The target is a bacterial extracellular solute-binding protein of family 3.

Target sequence: MNLKELKNHFAPTGVLRVSINLGNPVLANRSKETDEPVGVSVDLAKEFAKELGVTAEMILFDSAGKSVEAVTQEYADIGFFAIDPLRGKLINFTAPYILITGSYLVPNTSPIQSMDEIDQFNNRVVVGKGSAYDLYLTRVLKNATIIQAATSPTVVDEFVEIEAEVAAGVTQQLEFDLKRFPNHRLLPGHFMNIKQAMGVPKSKGEFAAEYLWFFVERMKESGFVARSLQRHGIKGALIAPLEGSA

Starting minibinder sequence: SLRSKLLALLRQHGGLFDAFLRARFGGSDDDEESEEIRRRFMDAIQSFLSESDDDEVNSKVLEVVLVFL

Co-folded model of the target and the binder:
């Protein structure tokens, strides 16, 4: 296979169409200075496009669910996702490039002391619509009610406004939101470790999947991911180890 | 397997691989330094593949890395 054939695998339209989820500001956001997308996801997309010899076109979404749909419907060529069994039916994921943690947040006055107490009747758990937390909690919670906030950054605001029992989301985002709502606390522990990976539609075939997987392993091994996290000031996210490392 | 071999390649020759790609994308592909890096990379690949008798896996490893040539 040559560069022209590789380009045709990933960028049949002549540009690499990249699905970018702005609903997770840890990984992608808009620059306040230029209003352009920035972040680790954007850095990886540009580096991959450079390797293909094409321009990256960033297709921006305000939620994880819309971002996933763009790739499964082949409106975009690649995307950046939390690994999930349901998404894995139509998307080939790489190994993770970073790990982020999910936590619960409750009012200080809440009787809830541990994660085991979340899944009870009358608990409303606010979570970002289509987020990895929405997908996971929808599968595992049997008694509690899930309330979907429009986006992950709005979860705590909605949780406070409707006086819900629990908010769920990215640990670092919840810690940031606590500054605005100091009468609240994180529960001990993490209900989920989020494995962030790149993804390509399964319809692109096995070679595209293996090539993108190897790209991610190369970006971890070379230090590109570490430098990208540092450049964007991302704290609390962990660089994922090379696949098979203990 | 293909993934195991590619990871072994990164562990053994990741720095050279990175130098090769930087030379290729840096616009200096025709100078003497870039040609030396390319030569060293090709020698490393040949040596790496000679350590295994699995011709099918070796062929797939080559397919992935030869994209850049």
């Amino acid at each position: 296979m040559n560069l022209k054939e590789l380009k045709n695998h990933f960028a049949p339209t002549g540009v690499l169409r990249v699905s970018i989820n702005l609903g997770n500001p840890v990984l992608a956001n808009r620059s306040k200075e230029t209003d352009e997308p920035v972040g680790v996801s954007v850095d990886l997309a540009k580096e991959f496009a450079k390797e293909l010899g094409v321009t990256a076109e960033m297709i921006l979404f305000d939620s994880a669910g819309k971002s996933v749909e763009a790739v499964t419907q082949e409106y975009a060529d690649i995307g950046f996702f939390a690994i999930d069994p349901l998404r894995g039916k139509l998307i080939n994921f790489t190994a993770p490039y970073i790990l982020i943690t999910g936590s619960y947040l409750v009012p200080n006055t809440s009787p809830i002391q541990s994660m085991d107490e979340i899944d009870q009747f009358n608990n409303r758990v606010v979570v970002g619509k289509g987020s990895a937390y929405d997908l996971y909690l929808t599968r595992v919670l049997k008694n509690a009610t899930i309330i979907q906030a429009a986006t992950s950054p709005t979860v705590v605001d909605e949780f406070v406004e409707i006086e819900a029992e629990v908010a769920a989301g990215v640990t670092q985002q919840l810690e940031f939101d606590l500054k605005r709502f100091p009468n609240h606390r994180l529960l001990p522990g993490h209900f989920m470790n989020i494995k962030q990976a790149m993804g390509v539609p399964k319809s692109k075939g096995e070679f595209a999947a293996e090539y993108l997987w190897f790209f991610v392993e190369r970006m971890k091994e070379s230090g590109f991911v570490a430098r990208s996290l540092q450049r964007h000031g991302i704290k609390g996210a962990l660089i994922a180890p090379l696949e098979g490392s203990a | 397997s293909l993934r195991s071999k590619l990871l072994a390649l990164l562990r053994q020759h990741g720095g050279l691989f990175d130098a090769f790609l930087r030379a290729r994308f840096g616009g200096s592909d025709d100078d003497e330094e870039s040609e030396e890096i390319r030569r060293r990379f090709m020698d490393a690949i040949q040596s790496f593949l000679s350590e295994s008798d699995d011709d099918e896996v070796n062929s797939k490893v080559l397919e992935v890395v030869l994209v850049f040539l």

All structures and binding outcomes here come from calculation, and none has been measured.

## Round 1

Problem: The starting binder is the first template. Its F68, on helix 3, lies against target E51 and Y211, while its own D31 and E51 make no lasting target contact. What does D31→T + E51→K + F68→L do?

Solution: It brings a predicted gain and becomes the template. L68 keeps target Y211 and loses target E51. Leucine may fit beside the tyrosine more easily than a rigid ring, although the other two substitutions could also contribute.

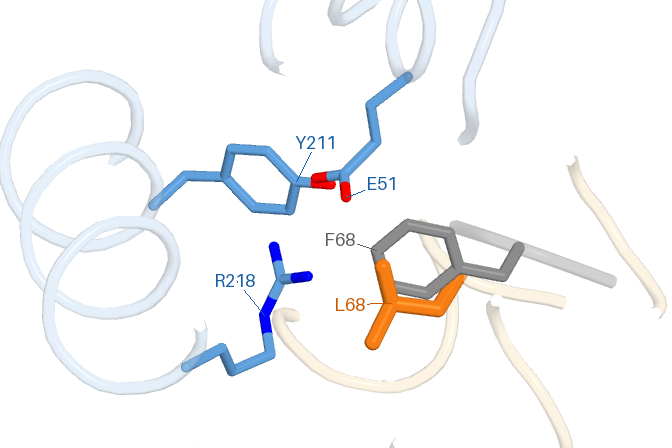
F68→L with target E51, Y211 and R218, showing the old side chain in gray, the new in orange and target residues in blue. These views use one predicted model apiece and draw its polar contacts as dashes; the text goes by what most predictions agree on, which may be fewer bonds.

## Round 2

Problem: Binder L2, on helix 1, touches target E210, and binder E63, on helix 3, touches target F207. How does L2→Y + E63→M fare?

Solution: The pair is predicted to be tolerated, with no clear change, so the template stays. Y2 adds a hydrogen bond to target E210, M63 retains target F207, and binder F25 reaches target L3. The additions may be worth little because exposed hydrogen bonds compete with water.

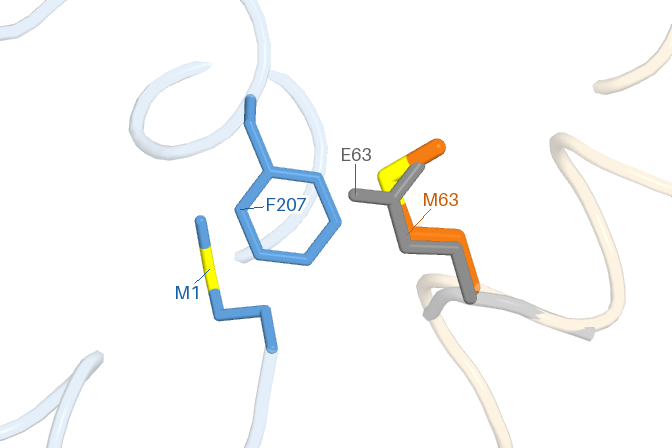
E63→M beside target M1 and F207.

## Round 3

Problem: Binder F17, on helix 1, rests against target F214 and R218. What follows from F17→M?

Solution: The variant is expected to be a stronger binder and is the new template. M17 touches the same two residues. This lone substitution earns the credit, probably because flexible methionine settles between the aromatic ring and the arginine's hydrocarbon stem better than phenylalanine does.

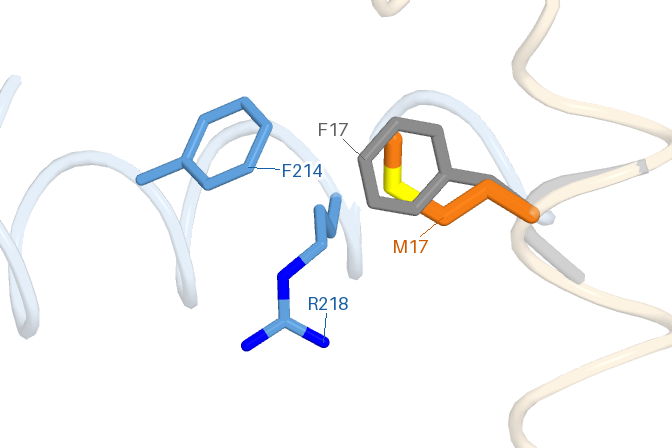
F17→M with target F214 and R218.

## Round 4

Problem: On binder helix 1, R3 forms a salt bridge with target E210 and leans on target W213. Binder L10 meets target F214, E217, R218 and E221, and binder D18 meets target S222. What is the effect of R3→T + L10→A + D18→L?

Solution: The predicted loss is large, and the template stands. No reliable bound arrangement emerges, so new contacts are unknown. Threonine cannot form the salt bridge and alanine fills much less space than leucine, either of which could explain the result.

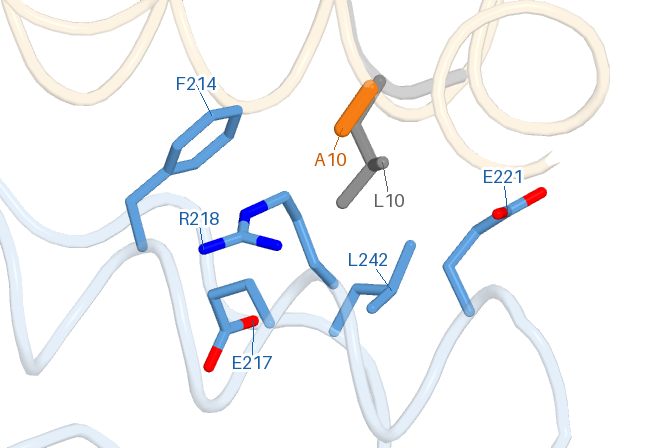
L10→A overlaid on the template's pose, with target F214, E217, R218 and E221.

## Round 5

Problem: Along binder helix 1, L2, L21 and F25 touch target E210, R218 and E51, respectively. What happens with L2→H + L21→Q + F25→A?

Solution: The calculation strongly disfavors the set, which is dropped. The binder can no longer be placed with confidence. Three hydrophobic side chains become polar or small, plausibly weakening the packing at both ends of the helix.

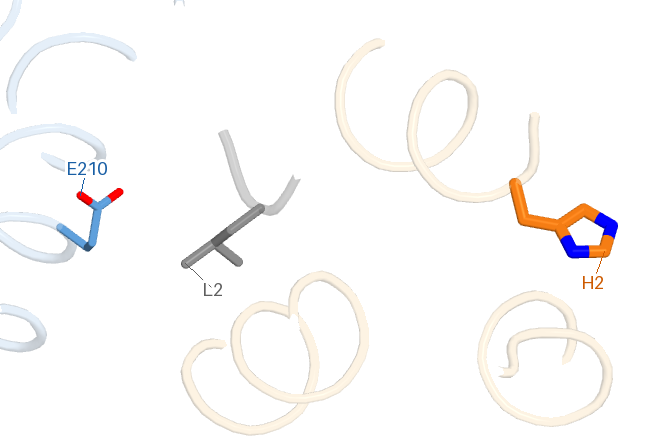
L2→H near target E210, superimposed on the template's pose.

## Round 6

Problem: Binder L2 contacts target E210, while binder G14, midway along helix 1, only grazes target E221. How does L2→K + G14→Y compare with the template?

Solution: It is expected to be a much weaker binder and is not kept. Its position on the target is uncertain. Lysine might in principle pair with target E210, but tyrosine may be too bulky for the space around the glycine. Neither effect is isolated.

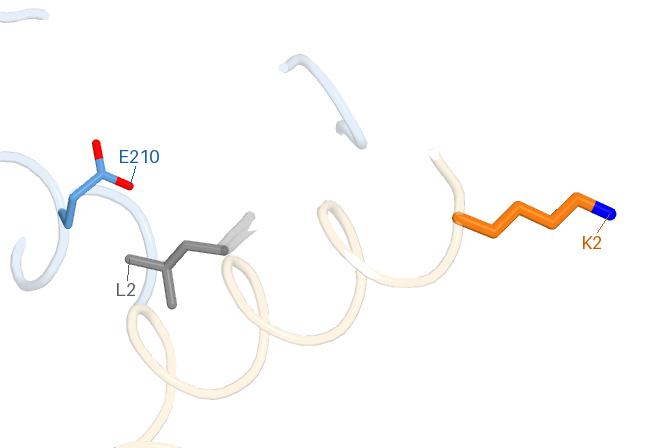
L2→K laid onto the template's pose beside target E210.

## Round 7

Problem: Binder S1 has no stable target partner, binder R3 engages target E210 and W213, and binder V67, on helix 3, nestles among target L3, F207 and Y211. What comes of S1→W + R3→N + V67→Y?

Solution: The combination is predicted to be severely damaging, leaving the template in place. There is no dependable complex to inspect. Likely causes are the loss of arginine's charge and the crowding of a valine-sized site by tyrosine.

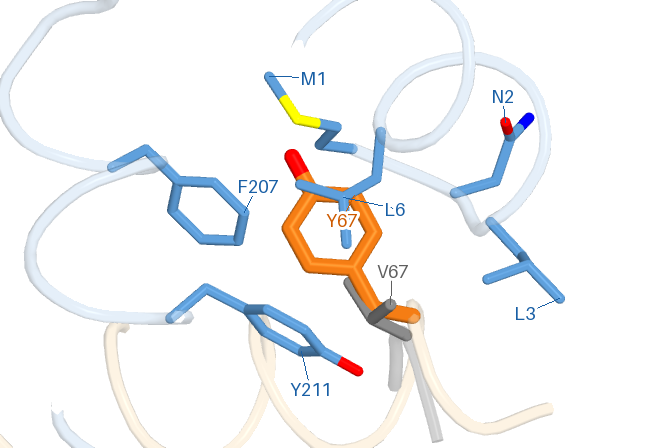
V67→Y overlaid on the template's pose, among target residues including L3, L6, F207 and Y211.

## Round 8

Problem: On helix 1, binder L6 covers target W213 and F214, and binder L10 spans target F214, E217, R218 and E221. What does L6→E + L10→M do?

Solution: A large predicted loss rules the pair out, and no trustworthy binding geometry remains. Glutamate probably pays heavily for burying its charge against aromatic rings, close to acidic target E210. The methionine may share the blame.

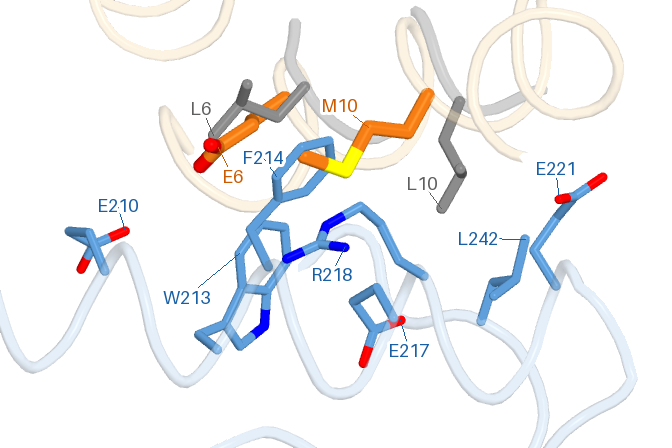
L6→E + L10→M on the template's pose, with target residues including E210, W213, F214 and R218.

## Round 9

Problem: Binder V64, on helix 3, touches target F207 and F214. Binder Q12, on helix 1, and S52, in a loop, have no persistent target contacts. How does Q12→E + S52→N + V64→I fare?

Solution: The set is predicted to be advantageous and is carried forward. I64 keeps both aromatic partners, while E12 and N52 still have no steady partner. Isoleucine's extra carbon may fill the space by the rings more fully, though its contribution is not separated from the others.

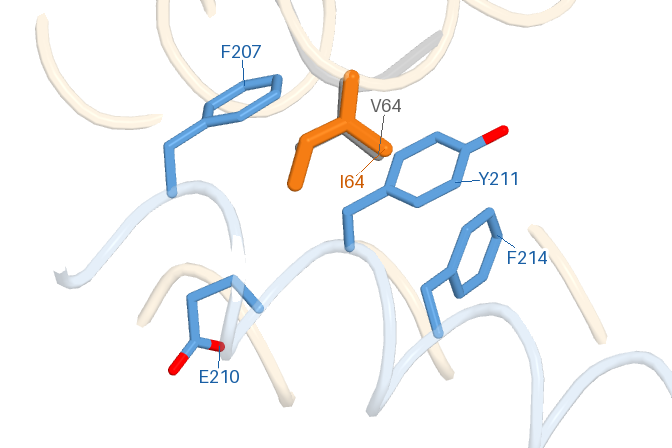
V64→I with target F207, E210, Y211 and F214.

## Round 10

Problem: On helix 1, binder L7 touches target W213, E217 and E243. Binder L10 contacts target F214, E217, R218 and E221, and binder F25 meets target E51. What results from L7→Y + L10→I + F25→L?

Solution: It is disfavored by the calculation, so the template holds. I10 and L25 retain their partners, but Y7 moves to target loop residues L242, G244 and S245. Binder L21 loses target R218, while binder L68 gains target F214. Tyrosine may be too large to stay beside the target's tryptophan, and β-branched isoleucine may suit the helix less well.

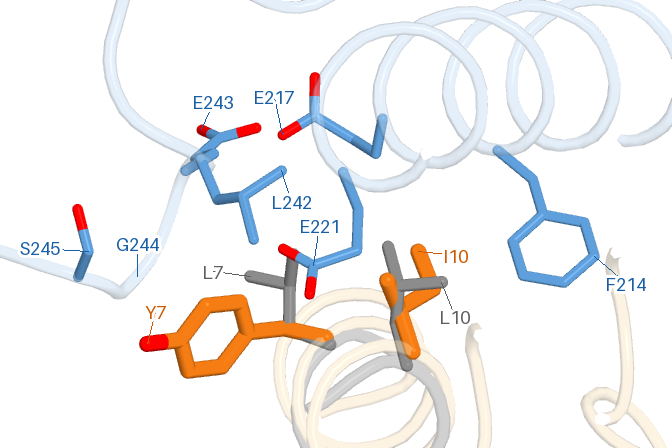
L7→Y + L10→I with target residues including F214, E217, L242, G244 and S245.

## Round 11

Problem: Binder L2 and L21 lie against target E210 and R218, respectively, and binder R22, also on helix 1, has no regular target contact. What is expected of L2→N + L21→E + R22→D?

Solution: The predicted loss is severe, and the variant is discarded. How it would sit on the target is unresolved. Glutamate could in principle pair with target R218, but removing two leucines and clustering acids near binder D18 may cost both packing and helix stability.

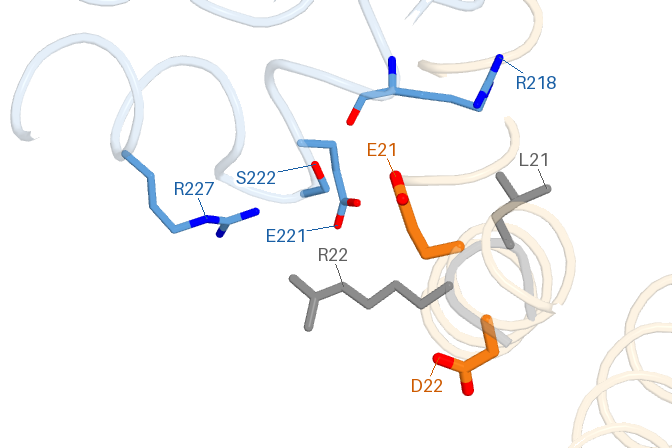
L21→E + R22→D superimposed on the template's pose, with target R218, E221, S222 and R227.

## Round 12

Problem: Binder L6 sits on target W213 and F214, and binder V67 on target L3, F207 and Y211. What does L6→P + V67→M change?

Solution: The variant is expected to be a far weaker binder and is set aside. P6 keeps both partners, and M67 trades target L3 for target M1 and L6. Binder R11 gains a hydrogen bond to the backbone of target E243, but binder L2 and R3 stop packing against target E210. Proline, lacking a backbone NH, probably distorts the start of helix 1, and methionine may also fit poorly.

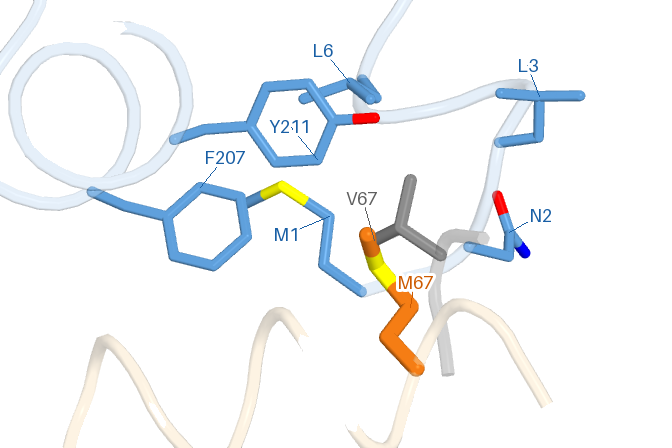
V67→M among target residues including M1, L3, L6, F207 and Y211.

## Round 13

Problem: At opposite ends of helix 1, binder L2 meets target E210 and binder F25 meets target E51. How does L2→V + F25→L turn out?

Solution: The calculation finds little difference, and the template is unchanged. L25 still touches target E51, V2 has no lasting contact, and binder I64 loses target F214. Unless opposing effects cancel, both positions seem to accept smaller hydrophobic side chains.

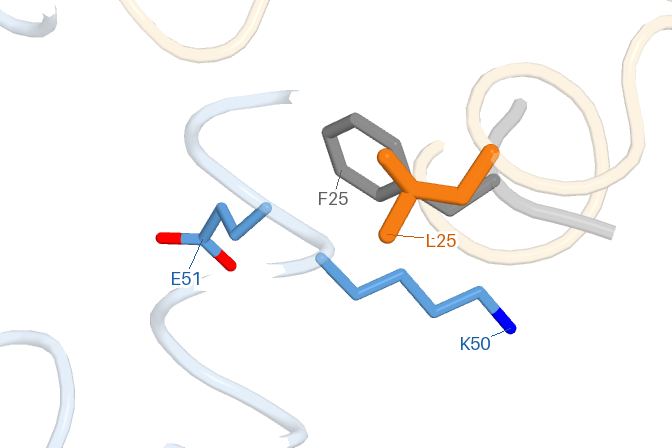
F25→L beside target K50 and E51.

## Round 14

Problem: Binder L2 touches target E210, and binder L7 touches target W213, E217 and E243. What follows from L2→M + L7→V?

Solution: The pair is favored by the calculation and becomes the template. M2 retains target E210, while V7 keeps target W213 and exchanges the glutamates for target L242. Binder I64 adds target E210 and Y211. Binder R3 no longer packs against target E210, though their salt bridge remains. More hydrophobic surroundings for position 7 may help, but either substitution could be responsible.

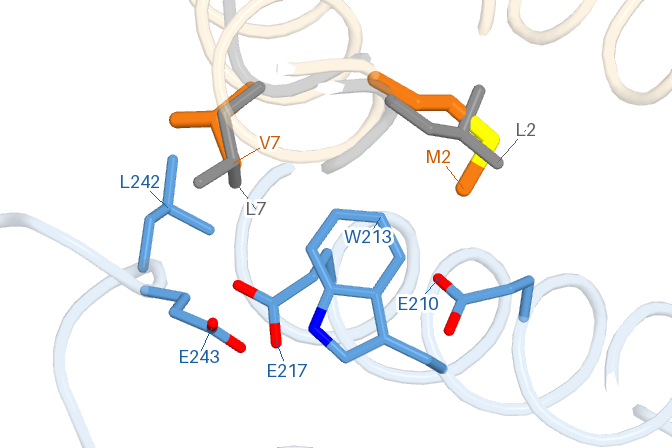
L2→M + L7→V with target E210, W213, E217, L242 and E243.

## Round 15

Problem: Late in helix 1, binder D18 rests on target S222, binder R24 brushes target L3, and binder F25 contacts target E51. What is the effect of D18→E + R24→Q + F25→L?

Solution: The set is predicted to be damaging and is not adopted. E18 only skims target S222 and R227, Q24 has no steady partner, and L25 makes faint contact with target K50 and E51. Binder L68 also loses target R218. This end of the interface appears to loosen. Since F25→L is tolerated in round 13, the other substitutions or the combination are likelier causes.

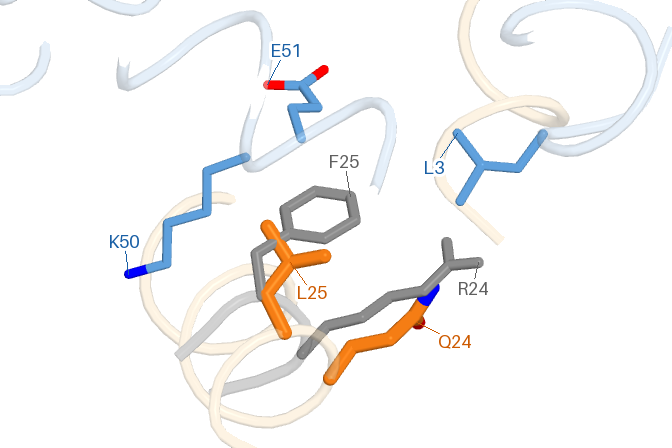
R24→Q + F25→L with target L3, K50 and E51.

## The resulting design

The best design is the template from round 14, expected to be a far stronger binder than the start. It carries L2→M + L7→V + Q12→E + F17→M + D31→T + E51→K + S52→N + V64→I + F68→L.

Final sequence: SMRSKLVALLREHGGLMDAFLRARFGGSDDTEESEEIRRRFMDAIQSFLSKNDDDEVNSKVLEIVLVLL

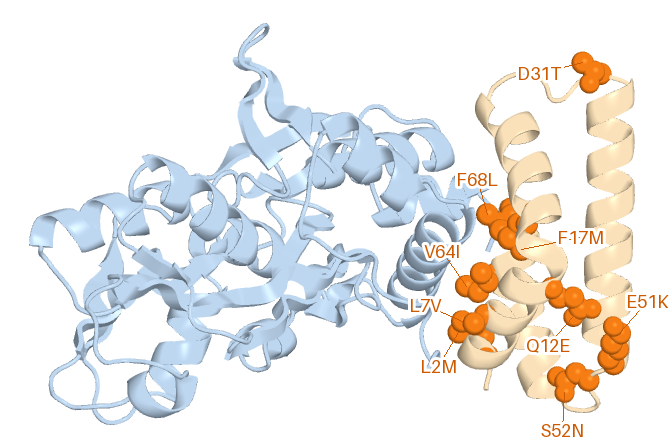
The whole final complex, with the target in pale blue, the binder in pale orange and side chains that differ from the start as orange spheres.

## What the target wants

The predictions favor aliphatic side chains over the target's aromatic patch of F207, Y211, W213 and F214. Binder helix 1 supplies L6, V7, L10 and M17, and helix 3 supplies I64, V67 and L68. Only the preference for methionine over phenylalanine at position 17 rests on a lone substitution; the rest is inferred from combinations.

Around this core, the favored binder keeps R3 for salt bridges to target E210 and E243, R11 against target L242 and S245, D18 against target S222, and L21 against target R218. Binder positions 2 and 25 appear to accept a choice of hydrophobic side chains.

The calculation disfavors combinations that put an acid or proline at binder position 6, replace R3, L10 or D18, make position 21 polar, or add bulk at 7, 14 or 67. Overall, it favors an unbroken helix 1 and a snug, nonpolar face, with charge pairing at the rim.